# An antibody Fv against a Lactobacillus DUF1659 protein

A surface that mixes hydrocarbon with positive charge poses a double problem: a partner must cover the nonpolar groups without stripping the charged ones of water and leaving them unpaired. The site considered here, on a DUF1659 domain-containing protein from Lactobacillus, is such a surface. All structures and effects on binding are computed with a model, and none is measured.

Target sequence: MKTNLVEQSVKFGFSGAKYKDNLKERTFKNLKLDADAQKVAQVGRALSTLQKDDGLQSAMLIQHHELELDANE

Starting Fv: VH: EVQLLESGGGLVQPGGSLRLSCAASGFTFSSSDMGWVRQAPGKGLEWVSSIIEIVEADYYADSVKGRFTISRDNSKNTLYLQMNSLRAEDTAVYYCAKSLLGPGYNFIDYWGQGTLVTVSS VL: DIQMTQSPSSLSASVGDRVTITCRASQYIDDDLNWYQQKPGKAPKLLIYSADTLQSGVPSRFSGSGSGTDFTLTISSLQPEDFATYYCQQDYDPEWTFGQGTKVEIK

Structure prediction before any mutation:
Amino acid sequence: MKTNLVEQSVKFGFSGAKYKDNLKERTFKNLKLDADAQKVAQVGRALSTLQKDDGLQSAMLIQHHELELDANE
Amino acid sequence: EVQLLESGGGLVQPGGSLRLSCAASGFTFSSSDMGWVRQAPGKGLEWVSSIIEIVEADYYADSVKGRFTISRDNSKNTLYLQMNSLRAEDTAVYYCAKSLLGPGYNFIDYWGQGTLVTVSS
Amino acid sequence: DIQMTQSPSSLSASVGDRVTITCRASQYIDDDLNWYQQKPGKAPKLLIYSADTLQSGVPSRFSGSGSGTDFTLTISSLQPEDFATYYCQQDYDPEWTFGQGTKVEIK
Repeated sequence: MKTNLVEQSVKFGFSGAKYKDNLKERTFKNLKLDADAQKVAQVGRALSTLQKDDGLQSAMLIQHHELELDANE
Repeated sequence: EVQLLESGGGLVQPGGSLRLSCAASGFTFSSSDMGWVRQAPGKGLEWVSSIIEIVEADYYADSVKGRFTISRDNSKNTLYLQMNSLRAEDTAVYYCAKSLLGPGYNFIDYWGQGTLVTVSS
Repeated sequence: DIQMTQSPSSLSASVGDRVTITCRASQYIDDDLNWYQQKPGKAPKLLIYSADTLQSGVPSRFSGSGSGTDFTLTISSLQPEDFATYYCQQDYDPEWTFGQGTKVEIK
């Protein structure tokens, strides 16, 4: 059975004293489908350095795959 | 002083095309998320499109998806909106909008004065 | 798509009145809610971001509260220059959806 990646998004958790409970979650939909987990983590770290005292606490890559159904299966 | 100046609006027939430009100055253009918000005469604000540079992603309202294309040229400090297959309901003032790039706050901190697009037969 | 619903659509009040405008999100948006003021013929102006943080230069009679799905903009003592339309806007995702607006008229 063949699968095709059709959508991916990432949810970042950013740490910082200015945020409620010291955590701000941000979701970015419609990421380029060729972005792998390592590149996504590098983007999250880069985003965390744009404001003072922020850090990257977590990153979750969310992928949707379409199953290609064969007429004989 | 932050300035956003829209241009390219005008009168166009249904099915036609326009390209809006937003010339930006007074801030580091590449460190800001950008977008377009429109307002039909006598109506409220409607988000049209956003471009989030660092994640290399473009976002569109369902009403314009497939017809409008947002882009930016960092060497010219300019944001664009290519509008194709225009419809009467696209008639609006189009505002260029800037927000702070970063994980925390993505509020629109500066707005342009707007450019009027009228789609009429 | 996150939908933002403002209430009321319009109101009339006297100078000195306390005015309250509400905004409800169709899903949880944390405190990622901003308020804008727009006067006729002008571009919108940011008043409050992150639900309760006052933008620089905005008079202290404006305040915001709420989190999750229910948010409130309050003007503690309405002034003649506060005649405007007010919009809430979510920035929980990159789609920046707006409420339909609340028109405030001074009696």

Residues are numbered sequentially along each chain. At the outset, heavy-chain CDR-H2 and CDR-H3 cover target F14, F28 and a helical face spanning V43 to L50, while light-chain aspartates pair with target K24 and K29. Each step is compared with the template, the best design so far.

Step 1. Swapping G to Q at heavy-chain position 104 leaves the modelled interaction about the same. The CDR-H3 glycine only grazes target Y19, K24 and R26, whereas glutamine rests against Y19. There appears to be room for a side chain, but filling it brings no clear gain, and the template stays.

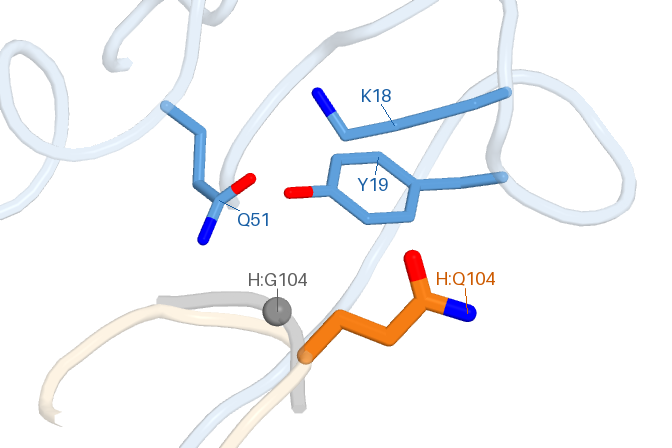
Heavy-chain G to Q at position 104, with the old side chain gray, the new one orange, and target K18, Y19 and Q51 blue. Dashes in these pictures mark polar contacts in a single prediction; the text follows the consensus of the predictions, so the two can differ.

Step 2. Three swaps, I to M at heavy-chain position 52, L to H at heavy-chain 101 and E to G at light-chain 95, together rank level with the template. Methionine largely gives up isoleucine's contact with target F28, while histidine trades target L50 for F28 and L47. Position 95 has no steady contact either way. Gains and losses may cancel, and none of the swaps is kept.

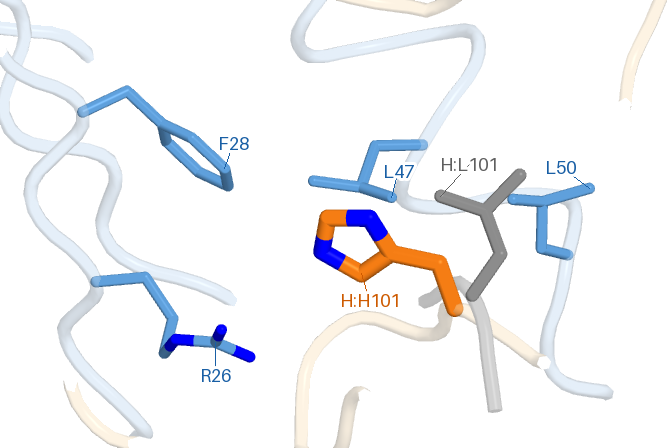
Heavy-chain L to H at position 101, with target R26, F28, L47 and L50.

Step 3. With V to Q at heavy-chain position 55, the modelled interface deteriorates. Valine lies against target F28 and V43, while the variant cannot be placed reliably. The likely cost is putting an amide among nonpolar groups that offer it no hydrogen bonds. Valine stays.

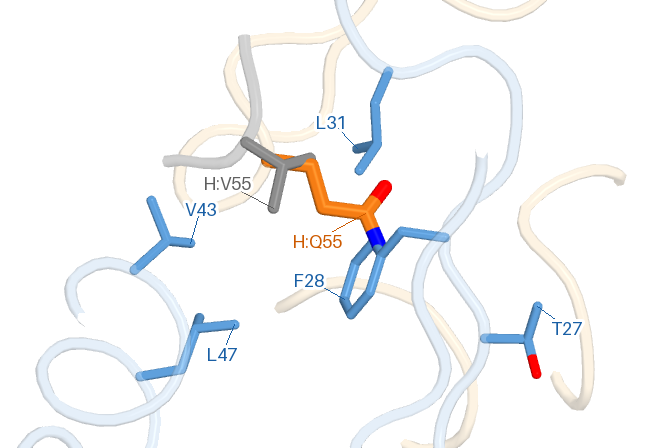
Heavy-chain V to Q at position 55, overlaid on the template's pose, with target F28, L31, V43 and L47.

Step 4. Combining V to I at heavy-chain position 55, G to E at heavy-chain 104 and D to W at light-chain 32 makes little difference to the ranking. Isoleucine keeps valine's nonpolar partners and adds target L31. Glutamate forms a salt bridge with target K18 and a hydrogen bond with Q51. Tryptophan replaces a salt bridge to target K24 with packing against K24 and R26. The added contacts yield no net benefit, so the template stands.

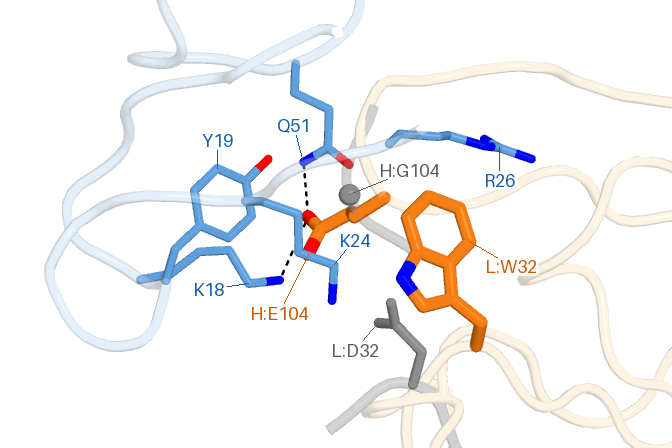
Heavy-chain G to E at position 104 and light-chain D to W at 32, with target K18, Y19, K24, R26 and Q51.

Step 5. The heavy-chain swaps Y to W at position 59, P to V at 103 and Y to H at 105 rank worse and are dropped. In the template, heavy-chain Y59 hydrogen-bonds to the backbone of target K29, and heavy-chain P103 nestles among target F14, L47, Q51 and D54. The original residue at 105 makes only glancing contact, so the other two swaps are likelier culprits, but the variant's pose is too uncertain to tell.

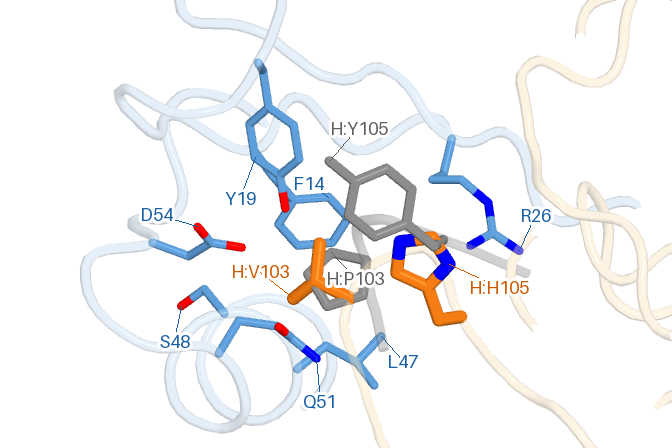
Heavy-chain P to V at position 103 and Y to H at 105, with target F14, L47, Q51 and D54.

Step 6. The calculation favors I to Y at heavy-chain position 52, which joins the template. Both residues touch target F28, and nearby heavy-chain I54 shifts from target A46 to L50. An aromatic ring may suit the phenylalanine or help seat CDR-H2, though the contacts alone do not settle the reason.

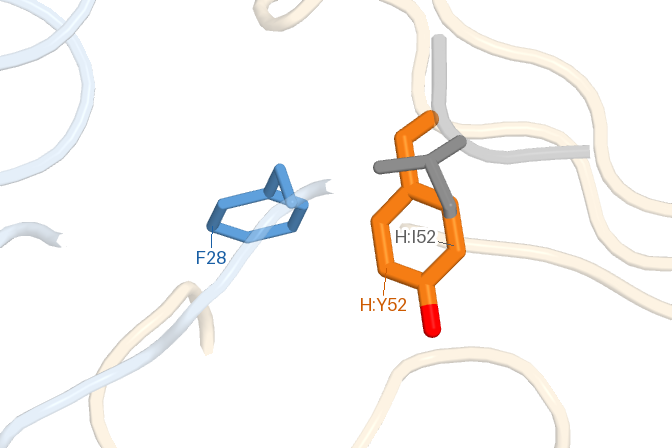
Heavy-chain I to Y at position 52, with target F28.

Step 7. When the heavy chain takes I to Y at position 54, Y to W at 59 and P to Y at 103, the modelled interaction gets much weaker. No dependable pose emerges. The original residues fit against target L47 and L50, K29, and F14 and L47, respectively, so larger rings may crowd the interface. No single swap can be blamed, and all are discarded.

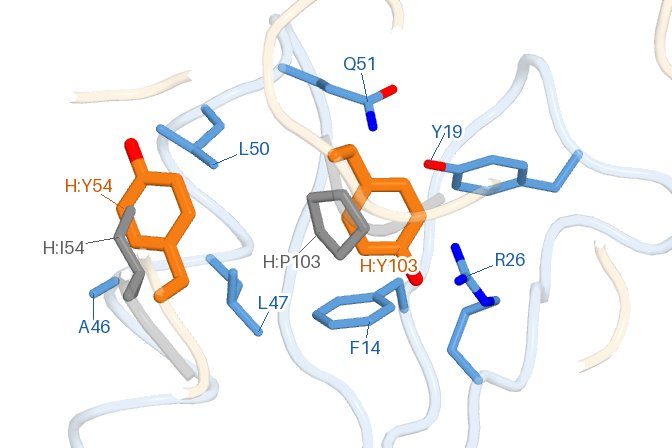
Heavy-chain P to Y at position 103 and I to Y at 54, overlaid on the template's pose, with target F14, L47 and L50.

Step 8. A to I at heavy-chain position 57 improves the modelled interface and is carried forward. Alanine has no steady partner, but isoleucine reaches target L31, plausibly extending the nonpolar patch that CDR-H2 buries. Farther away, light-chain D31 and D52 gain salt bridges to target K20, and heavy-chain Y105 bonds to the backbone of target K18.

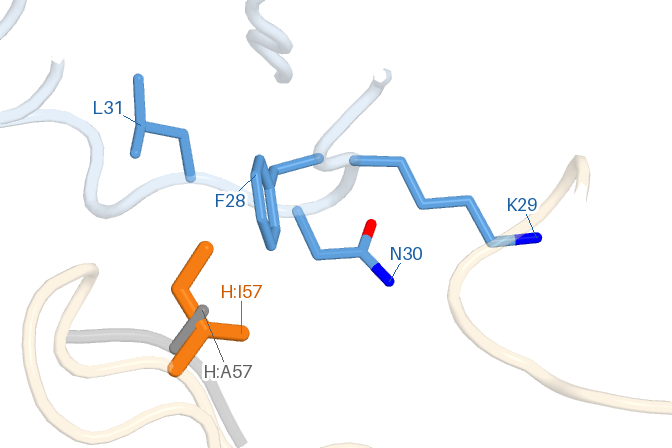
Heavy-chain A to I at position 57, with target F28, K29, N30 and L31.

Step 9. G to S at heavy-chain position 104 is inferior by the score. Glycine's backbone hydrogen bond to target Y19 gives way to serine bonds with Y19 and Q51. However, neighboring heavy-chain Y105 loses its hold on target K18 and R26, which may outweigh the local gain. The template keeps glycine.

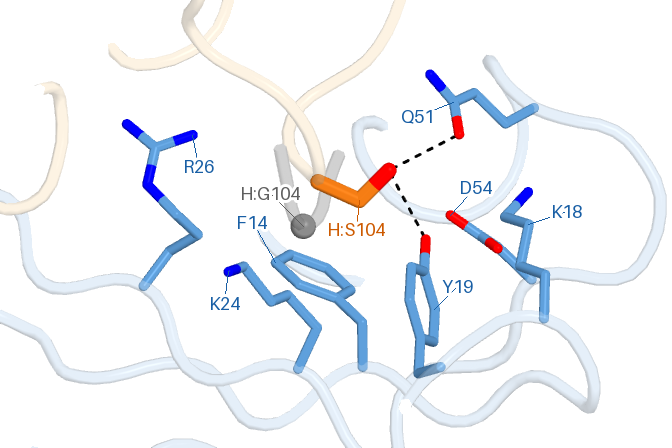
Heavy-chain G to S at position 104, with target K18, Y19, R26 and Q51.

Step 10. S to M at heavy-chain position 99, G to S at heavy-chain 104 and E to D at light-chain 95 together rank better, and all enter the template. Serine 104 now packs against target Y19 and K24 and hydrogen-bonds to Q51. Aspartate pairs with target K29, where glutamate merely brushed N30. Position 99 has no steady target contact before or after. Since the serine swap alone is disfavored, the gain depends on one or both companions.

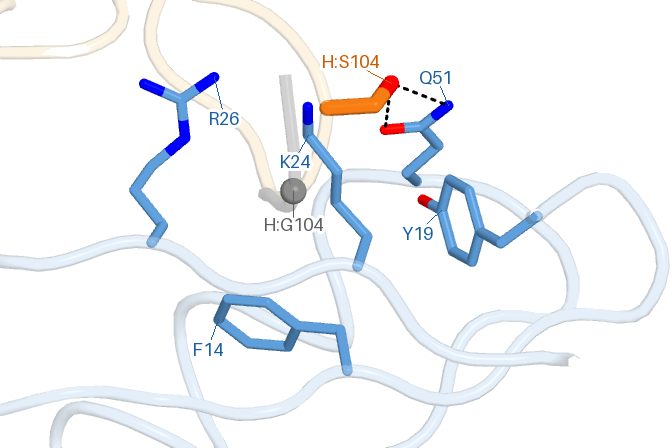
Heavy-chain G to S at position 104, with target Y19, K24, R26 and Q51.

Step 11. The calculation is nearly indifferent to Y to F at heavy-chain position 105. Removing the hydroxyl removes a hydrogen bond to the backbone of target L50, while the ring still meets Q51. That bond seems to contribute little, perhaps because water can replace it. Tyrosine remains.

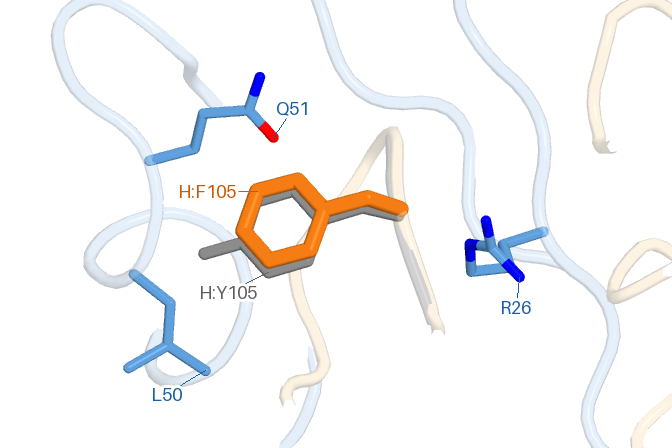
Heavy-chain Y to F at position 105, with target R26, L50 and Q51.

Step 12. With L to Y at heavy-chain position 101, S to Q at heavy-chain 104 and D to M at light-chain 95, the modelled interaction gets stronger, giving a new template. Tyrosine keeps leucine's contacts with target F28 and L47 and adds L50. Glutamine reaches target K18, retains Y19 and Q51, and bonds through its backbone to R26. Methionine forfeits the salt bridge to target K29. Broader CDR-H3 packing may more than repay that loss, although the individual effects cannot be separated.

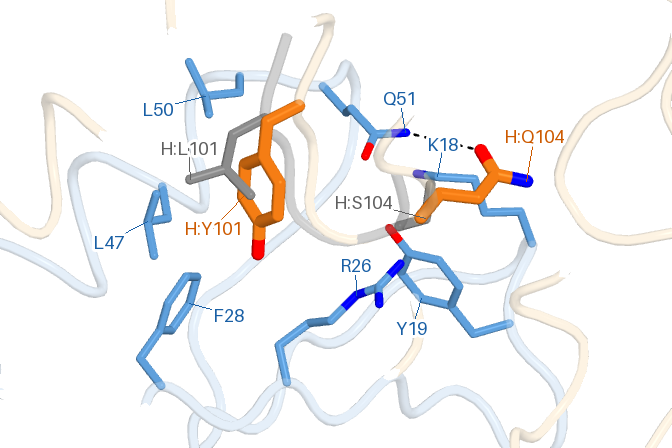
Heavy-chain S to Q at position 104 and L to Y at 101, with target K18, Y19, F28, L47, L50 and Q51.

Step 13. D to L at light-chain position 32 ranks about the same and is not adopted. Salt bridges to target K24 and R26 give way to packing against R26. As with tryptophan in step 4, contact with the hydrocarbon stem of a basic residue may substitute for charge pairing, especially with other aspartates close by.

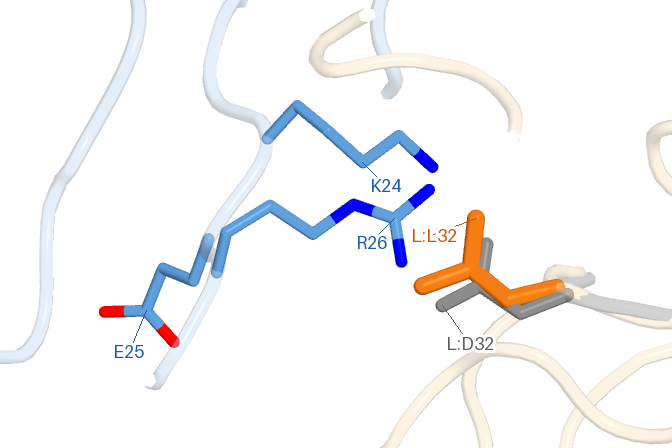
Light-chain D to L at position 32, with target K24, E25 and R26.

Step 14. The heavy-chain swaps E to G at position 56, I to G at 57 and Q to G at 104 are strongly disfavored by the calculation. Position 56 loses salt bridges to target K32 and K39, position 57 loses N30 and L31, and position 104 retains only backbone bonds, to Y19 and Q51. Lost contacts and looser loops could both contribute. The template is unchanged.

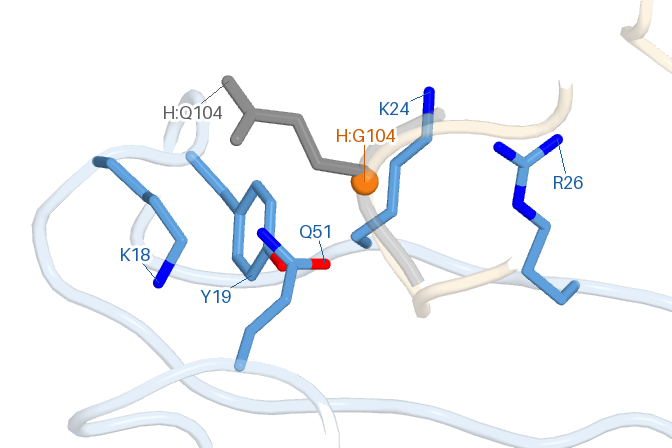
Heavy-chain Q to G at position 104, with target K18, Y19, R26 and Q51.

Step 15. After I to V at heavy-chain position 57, Y to H at heavy-chain 101 and D to N at light-chain 91, the design ranks far worse and is set aside. Valine keeps target L31 but not N30. Histidine exchanges packing on target F28, L47 and L50 for hydrogen bonds to L50 and Q51. Neutral asparagine loses both the salt bridge and the backbone bond to target R26. Histidine 101 is tolerated in step 2, where it does pack, so its effect may depend on context.

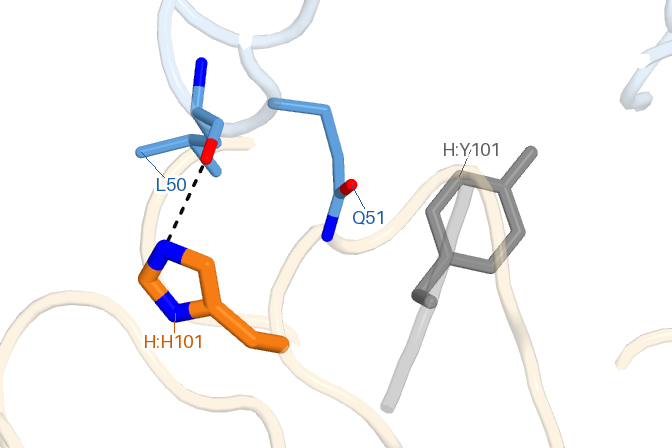
Heavy-chain Y to H at position 101, with the template overlaid on the variant's pose, beside target L50 and Q51.

Step 16. P to V at heavy-chain position 103, Y to N at heavy-chain 105 and D to E at light-chain 31 make the modelled interface deteriorate sharply, and none is kept. Valine still touches target F14 and gains K24, but loses Q51 and the backbone bond to R26. Asparagine lets go of target Q51, and glutamate misses K24 despite keeping the charge. Adjacent heavy-chain Q104 also loses its backbone bonds, suggesting that proline helps shape the loop.

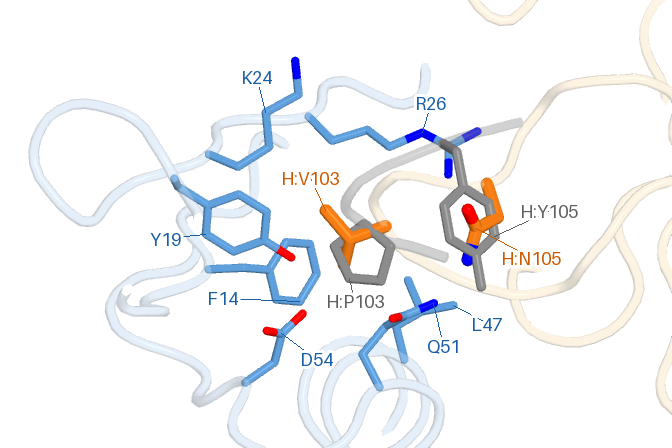
Heavy-chain P to V at position 103 and Y to N at 105, with target F14, K24, R26 and Q51.

The best design is the template from step 12, which ranks far better than the start and has a confidently predicted interface. It carries heavy-chain Y52, I57, M99, Y101 and Q104, plus light-chain M95.

Final Fv: VH: EVQLLESGGGLVQPGGSLRLSCAASGFTFSSSDMGWVRQAPGKGLEWVSSIYEIVEIDYYADSVKGRFTISRDNSKNTLYLQMNSLRAEDTAVYYCAKMLYGPQYNFIDYWGQGTLVTVSS VL: DIQMTQSPSSLSASVGDRVTITCRASQYIDDDLNWYQQKPGKAPKLLIYSADTLQSGVPSRFSGSGSGTDFTLTISSLQPEDFATYYCQQDYDPMWTFGQGTKVEIK

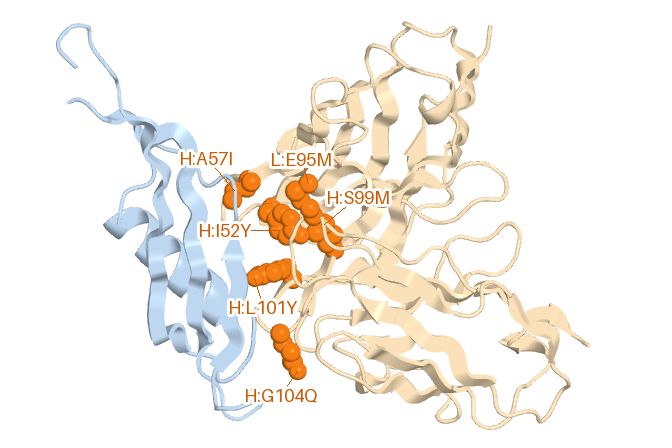
The final complex, with the target pale blue, the Fv pale orange, and side chains that differ from the start as orange spheres.

For this target, the predictions favor nonpolar cover over F28, L31, V43, L47 and L50, supplied by aliphatic side chains at heavy-chain 54, 55 and 57 and tyrosine at heavy-chain 101. They also favor heavy-chain Y52, although it has no steady contact in the final model. Heavy-chain P103 sits against target F14, Q104 combines packing and hydrogen bonds around target Y19, R26 and Q51, and Y59 holds the backbone of target K29. Acids meet the basic residues: heavy-chain E56 pairs with target K32 and K39, and light-chain D30, D31, D32 and D91 with K24 or R26. Light-chain 32 tolerates nonpolar side chains, and heavy-chain 105 can spare its hydroxyl.

The predictions argue against a polar amide at heavy-chain 55. With less certainty, because the swaps come in groups, they also argue against replacing heavy-chain P103, enlarging heavy-chain 54 or 59, cutting contact residues back to glycine, and neutralizing light-chain D91.